Student: How can a binder grip a site where greasy side chains lie among acids, a lysine and exposed backbone? The target is a YceI family protein from Deefgea, and the binder is a 70-residue helical minibinder.

Target: MMFRSLIAASLLLIGSHAIAAQSLNTAKSQLNFTFKQMNTPVDGNFKNFTAKINFNPAKPETAKAEIIVDLASIDVGGPDGNGEAKKKAWFDIASNPKATFTATSVKALGGGQFETKGKLMIKGVSHDVAGKMTAKTVGNDLLLEGSIPVLRLQYKIGDGVWADTGTVADEVIVKYKLLLTGKAD

Starting binder: SKAYRLFRLNIRMLDFLEAYLKGEVDEEALVEEFAEWYKEGGDIADEVVRRVLGEEKFKKLYERMKKRLR

In silico complex, binder last:
């Protein structure tokens, strides 16, 4: 009898650890980019990506973010460009189907603005990236908007005959809108 | 759009130039394609050929390409 009572008491002391469930509203989120070829801007996007984000604007130093991009979901305006982007000289999606961003720091700049830093991995190569972001409450949701300049040749994206920066610029501007539902920890 | 048509032209030019550099197409085929690129993209085609093959090779191919446009 005493042995059974001790087990019951131990189980009652194990508290519930509720994880706050911030989640990405994928239907209202966007991952866009622009680059220049022969000094002419081309816009593109990725239609499929996932995100695990915990972000409290009042405690930006506690931010955690992992974004995984399905590179096969690229759209640069048509089948010729979309097909080219998937080739070995570009993303090489047969060997490298995903790109991953992991946040390393978020700092408040004032006025609802933040500096974001993280590691971007594409084609098995990882580099530090940084950009600016705004966070804005929209009803019960949190809208994150920002941009990150990326140097494509650091990841061997568009190598060989495509490596000439006069043909395709090295800089690609990633522009995102991420609508988060739920509450941060 | 004009930006996307230029992007498609670039894809065609760079894919063909890569095939040329690998020896998969001959130089006469390259001169023929260069004439078509020039009709579509003008000076953009010249710049791409110059950047990929270098100035000396460009000048020789350009003269042959001009003869085909007559």
């Amino acid at each position: 009898m005493m042995f059974r009572s001790l087990i019951a008491a131990s189980l009652l002391l194990i508290g519930s650890h509720a994880i706050a469930a911030q989640s990405l509203n994928t239907a209202k989120s966007q991952l866009n980019f622009t680059f220049k070829q022969m000094n002419t801007p081309v816009d593109g996007n990725f239609k499929n990506f996932t995100a695990k984000i915990n972000f409290n604007p009042a405690k930006p130093e506690t931010a955690k973010a992992e974004i995984i991009v399905d590179l096969a979901s690229i759209d640069v305006g048509g089948p010729d460009g979309n097909g080219e982007a998937k080739k070995k000289a570009w993303f090489d999606i047969a060997s490298n189907p995903k790109a991953t961003f992991t946040a390393t720091s978020v700092k408040a700049l004032g006025g609802g603005q933040f500096e974001t830093k993280g590691k971007l991995m594409i084609k098995g190569v990882s580099h530090d990236v940084a950009g600016k972001m705004t966070a804005k409450t929209v009803g019960n949701d949190l809208l994150l908007e920002g941009s990150i300049p990326v140097l494509r040749l650091q990841y061997k994206i568009g190598d060989g005959v495509w490596a000439d920066t006069g043909t395709v610029a090295d800089e690609v501007i990633v522009k995102y809108k991420l609508l988060l539902t739920g509450k941060a920890d | 759009s004009k930006a996307y048509r230029l992007f498609r032209l670039n894809i065609r030019m760079l894919d063909f130039l890569e095939a040329y550099l690998k020896g998969e197409v001959d130089e006469e085929a390259l001169v023929e394609e260069f004439a078509e690129w020039y009709k579509e993209g003008g000076d953009i085609a010249d710049e791409v050929v110059r950047r990929v093959l270098g100035e000396e090779k460009f000048k020789k191919l350009y003269e042959r390409m001009k003869k085909r446009l007559r």

Tutor: It must balance burying nonpolar surface against satisfying polar groups. All the structures and outcomes here are computed predictions, untested by experiment. Each trial mutates the parent, meaning the best design so far.

Student: In helix 1, binder Ile11 rests against the target's Asp80, Glu84 and Trp162. How does binding shift, if at all, with Ile11 to Asn?

Tutor: It is predicted to shift downward. Asn still touches Glu84 and Trp162 and hydrogen-bonds to target Gln37, but leaves Asp80. The new bond probably cannot repay the lost nonpolar packing.

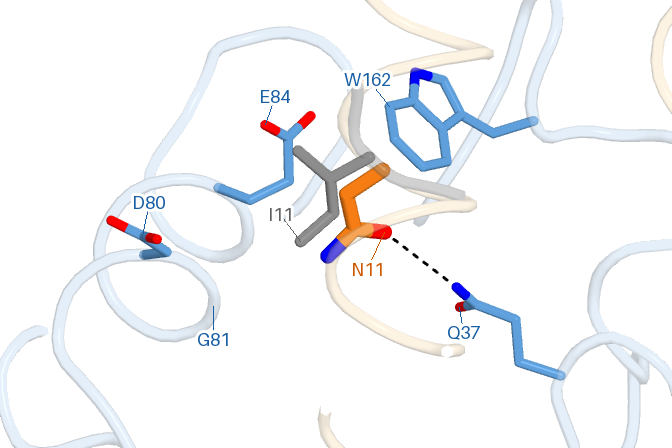
Ile11 to Asn, with the old side chain gray, the new one orange, and target residues including Gln37, Glu84 and Trp162 blue. Dashes in these pictures mark polar contacts in a single prediction; some don't hold up in repeat predictions, and the text doesn't count them.

Student: Binder Asn10 hydrogen-bonds to target Gln37. True or false: Asn10 to Gln would cost some binding.

Tutor: True, predicted binding is lost. Gln keeps that bond and packs against target Gln37 and Met38, but binder Leu6 and Ile44 lose their respective contacts with them. The longer amide may disturb its neighbours.

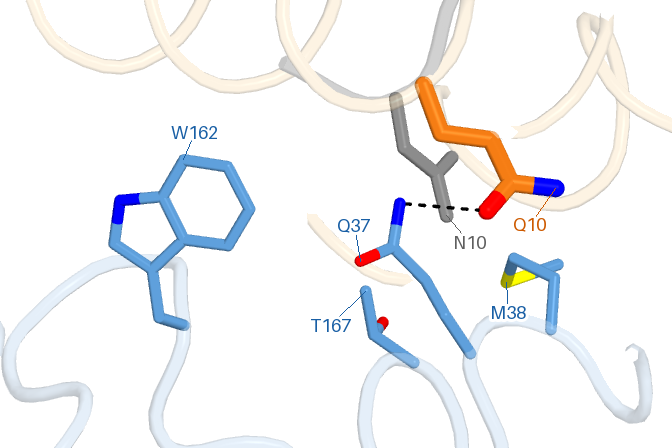
Asn10 to Gln, beside target Gln37 and Met38.

Student: Back at Ile11, which touches target Trp162 and two acids, does Ile11 to His improve on the parent?

Tutor: No, predicted binding declines sharply. No reliable bound arrangement emerges, so I can only infer that a polar ring suits this spot poorly.

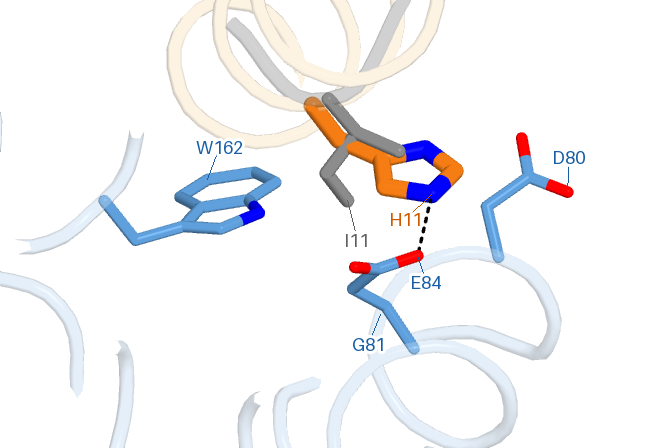
Ile11 to His, with target Asp80, Glu84 and Trp162.

Student: In helix 3, binder Arg51 lies against target Asp164 and Gly166, forming a salt bridge with the acid. How does Arg51 to Lys shift binding?

Tutor: It doesn't shift appreciably in the model, so Arg stays. Lys preserves the bridge and hydrogen-bonds to the Gly166 backbone, suggesting that either positive side chain serves.

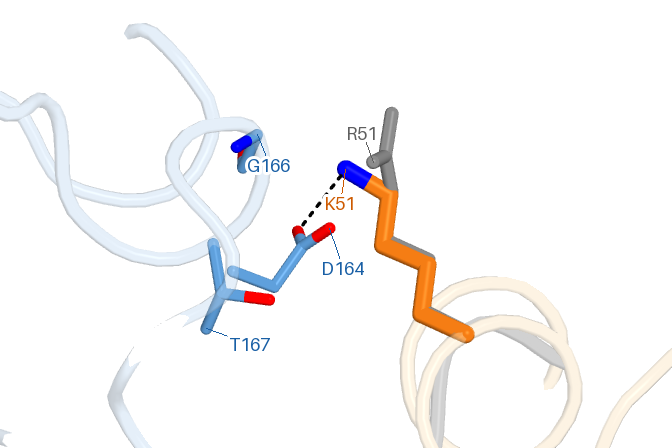
Arg51 to Lys, near target Asp164 and Gly166.

Student: In helix 1, binder Arg8 forms a salt bridge with target Asp80. True or false: Arg8 to His would cost binding.

Tutor: True, a loss is predicted. His touches target Gly78 and Asp80 and bonds to the Gly81 backbone, but the bridge disappears, as do binder Tyr4's hydrogen bonds to both glycines. Mostly neutral His is probably a poor partner for the acid.

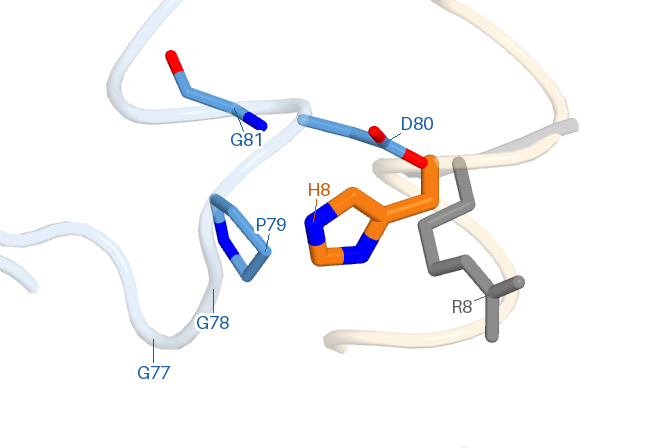
Arg8 to His, with target Gly78, Asp80 and Gly81.

Student: Binder Glu28, in helix 2, makes no lasting contact with the target. Does Glu28 to Asp improve on the parent?

Tutor: No, predicted binding is on a par, and Glu stays. Asp makes no steady contact either, which likely explains the indifference.

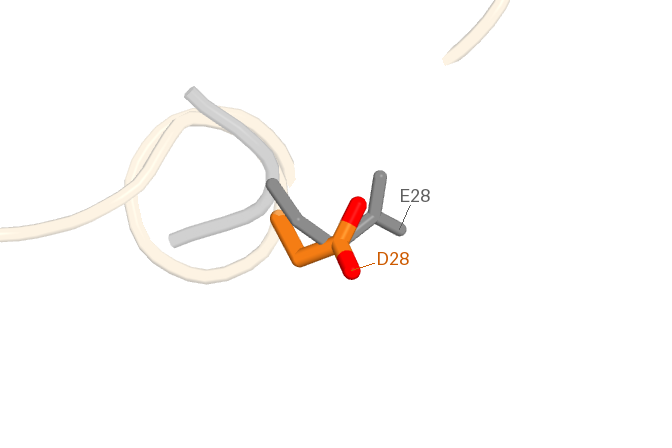
Glu28 to Asp, with no target residue near enough to draw.

Student: In helix 1, binder Asp15 pairs with target Lys87 but sits near the like charge of Glu84. How does Asp15 to Arg shift binding?

Tutor: Computed binding stays about level, and the parent stands. Arg bridges to Glu84 but now sits near Lys87, apparently trading one repulsion for another.

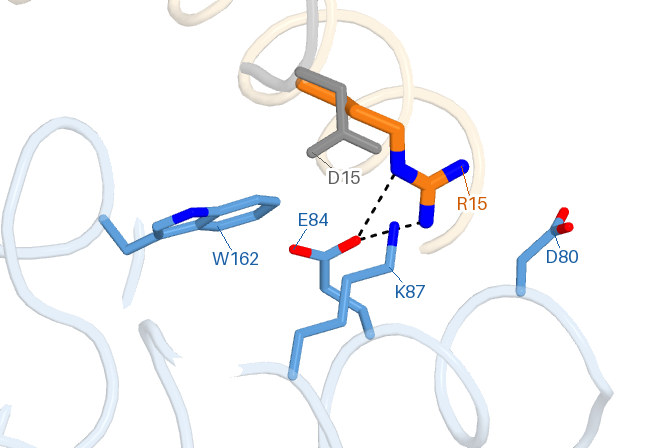
Asp15 to Arg, beside target Glu84 and Lys87.

Student: Binder Ile11 touches target Asp80 and Glu84 as well as Trp162. True or false: Ile11 to Arg would cost binding.

Tutor: True, and the predicted loss is large. The binder cannot be placed with confidence, leaving no contacts to interpret. Despite the nearby acids, this position seems to need compact nonpolar packing.

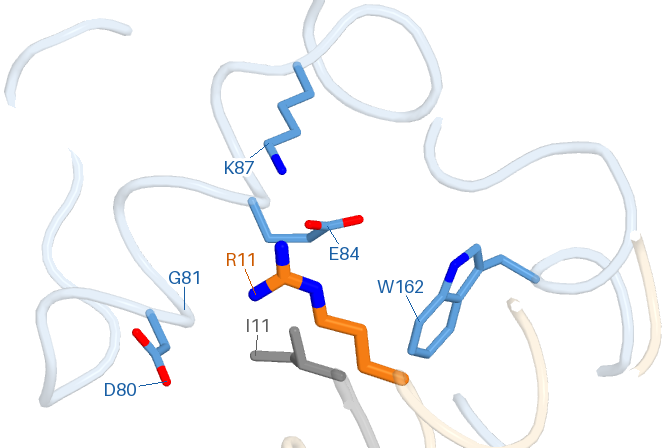
Ile11 to Arg, with target Asp80, Glu84 and Trp162.

Student: Early in helix 1, binder Ala3 makes a backbone hydrogen bond with target Gln37. Does Ala3 to Ser bind better than the parent?

Tutor: No, the two are predicted to be comparable, so Ala remains. Ser bonds to the backbone of target Pro41 instead, plausibly an even exchange.

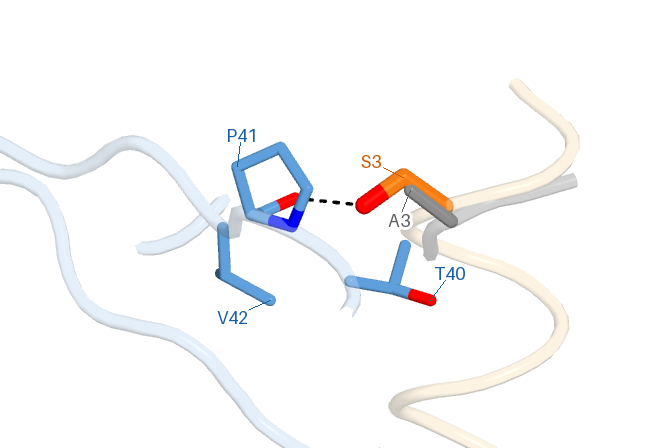
Ala3 to Ser, near target Thr40, Pro41 and Val42.

Student: Binder Asp15 still faces both Glu84 and Lys87 on the target. Which way, if either, does Asp15 to Asn move binding?

Tutor: Upward, by prediction, and this becomes the parent. Asn gives up the Lys87 salt bridge and hydrogen-bonds to Glu84. A neutral amide probably helps because neither charge repels it.

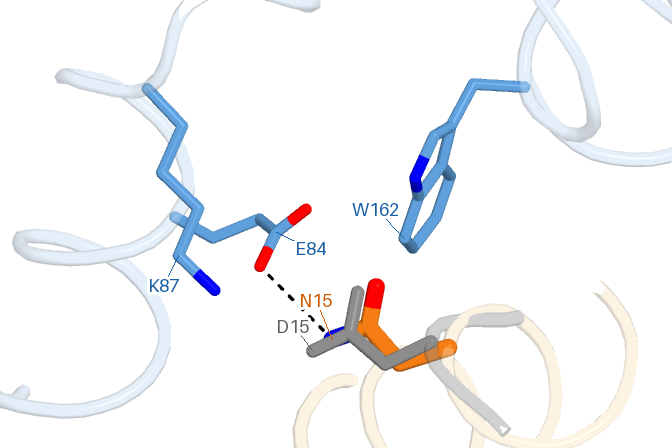
Asp15 to Asn, beside target Glu84 and Lys87.

Student: In this parent, Ile11 leans on target Glu84 and Trp162. True or false: Ile11 to Asn would cost binding here.

Tutor: True, modelled binding falls again. Asn bonds to target Gln37 but loses both packing contacts, which supports a need for nonpolar surface here.

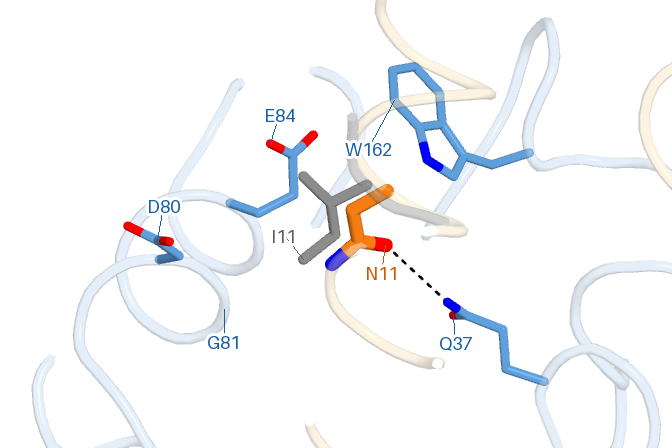
Ile11 to Asn, with target Gln37, Glu84 and Trp162.

Student: One helical turn along, binder Leu14 contacts target Val161, Trp162 and Thr167. Does Leu14 to Ala improve on the parent?

Tutor: No, predicted binding declines. Ala reaches only Trp162, so a methyl group is probably too small to cover this patch of loop.

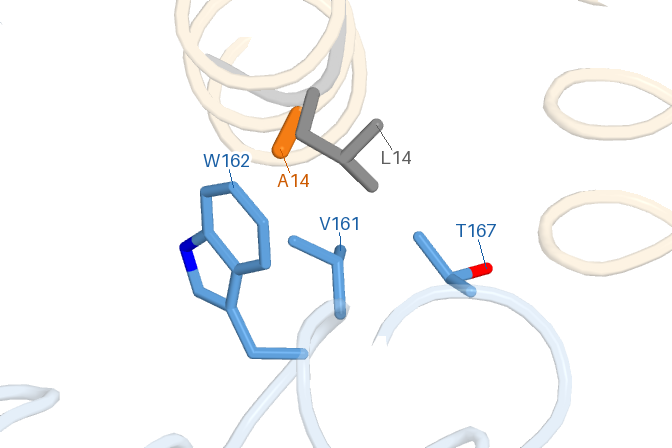
Leu14 to Ala, with target Val161, Trp162 and Thr167.

Student: With Asn15 in the binder and Ile11 against target Glu84 and Trp162, how does Ile11 to Arg shift binding?

Tutor: Steeply downward in the prediction, again without a trustworthy complex. A long, charged side chain seems no easier to accommodate in this parent.

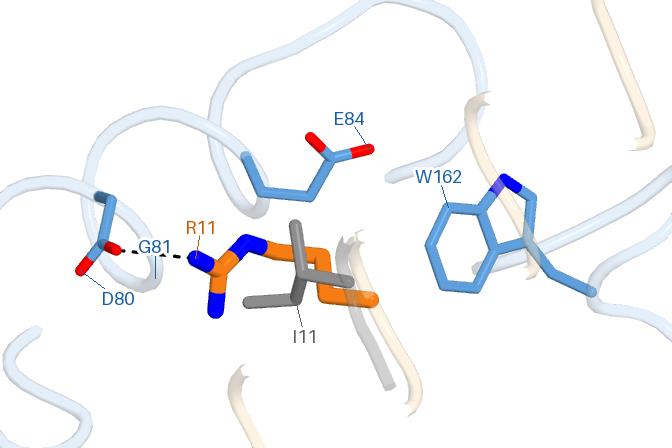
Ile11 to Arg, near target Asp80, Glu84 and Trp162.

Student: Binder Asn10 has its hydrogen bond to target Gln37. True or false: Asn10 to Leu would cost binding.

Tutor: False; it gains predicted binding, and Leu10 joins Asn15 in the parent. Leu loses that bond but nestles against target Gln37, Met38 and Trp162, while binder Ala3 and Phe7 gain backbone hydrogen bonds with Gln37. Burying nonpolar surface likely outweighs the amide's contribution.

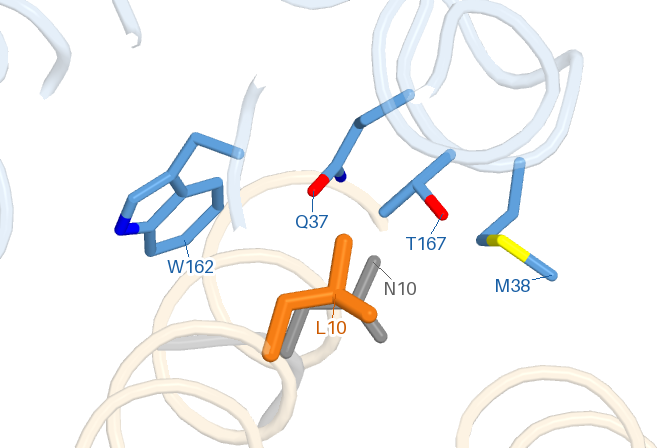
Asn10 to Leu, with target Gln37, Met38 and Trp162.

Student: Besides that backbone bond, Phe7 in binder helix 1 touches target Phe35, Gln37, Val76, Gly81 and Trp162. Does Phe7 to Met improve on the parent?

Tutor: Yes, predicted binding improves, and the mutation is carried forward. Met packs against target Val42 and Val76, and binder Ile11 regains target Asp80, though binder Tyr4 loses its bonds to the glycines. The contacts alone don't explain the gain; perhaps a flexible chain fits more comfortably than a rigid ring.

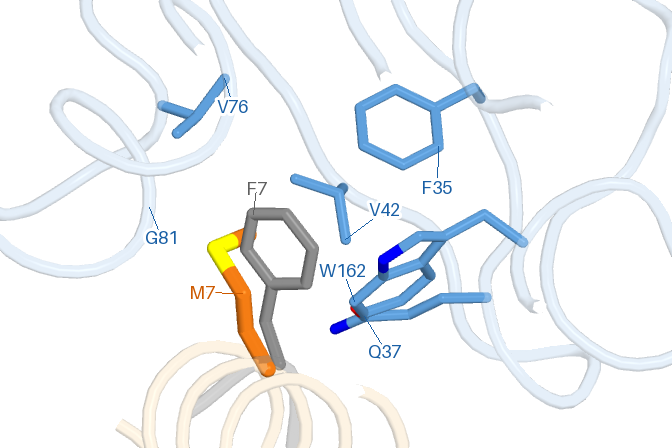
Phe7 to Met, with target Phe35, Val42, Val76 and Trp162.

Student: Binder Leu10 sits against target Gln37, Met38 and Trp162. How does Leu10 to His shift binding?

Tutor: It is predicted to shift far downward. His hydrogen-bonds to Gln37 and still touches Met38, but loses Trp162, while binder Leu6 slips off Gln37 and Met38. As with Asn and Gln, a polar group seems a poor substitute for hydrocarbon here.

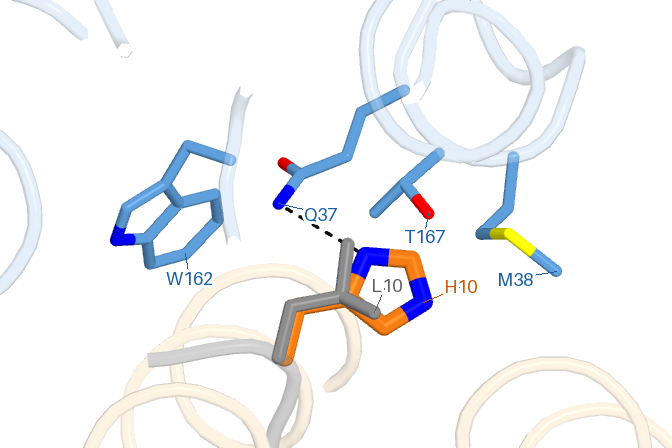
Leu10 to His, beside target Gln37, Met38 and Trp162.

Student: Binder Asn15 hydrogen-bonds to target Glu84. True or false: Asn15 to His would cost binding.

Tutor: False; predicted binding is retained without a clear gain, so Asn stays. His keeps the bond and also rests against Glu84, consistent with a preference for a largely uncharged hydrogen-bond donor.

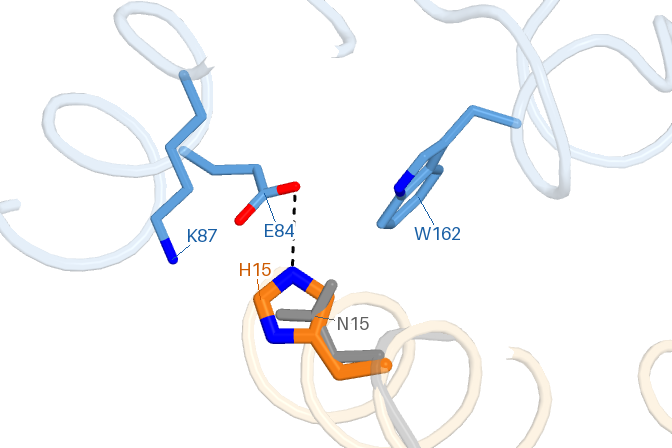
Asn15 to His, near target Glu84 and Lys87.

Student: Which design comes out best overall?

Tutor: The one combining Asp15 to Asn, Asn10 to Leu and Phe7 to Met. It is predicted to bind far better than the start, with a confidently modelled interface.

Its sequence is: SKAYRLMRLLIRMLNFLEAYLKGEVDEEALVEEFAEWYKEGGDIADEVVRRVLGEEKFKKLYERMKKRLR

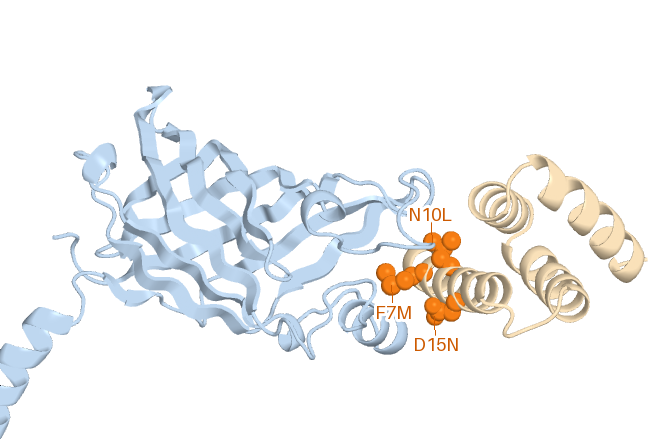
The whole final complex, with the target pale blue, the binder pale orange and the side chains that differ from the start as orange spheres.

Student: So what does this target want from a binder?

Tutor: The predictions favor a nonpolar stripe along binder helix 1. Met7 meets the target's Val42 and Val76, while the binder's Leu10, Ile11 and Leu14 gather around target Trp162. Beside that stripe, they favor a neutral donor at binder position 15 for target Glu84, Arg at 8 for target Asp80, and Arg or Lys at 51 for target Asp164. Binder Tyr4 also covers target Gly77 and Gly78, and binder Leu6, Ile44, Glu47 and Val48 surround target Met38, though no trial tests those positions.

The predictions argue against polar side chains at binder positions 10 and 11, even when they offer a hydrogen bond or have acids nearby. They also disfavor shrinking Leu14, giving up Arg8's salt bridge, or placing either charge at position 15, where the target presents an acid and a base together.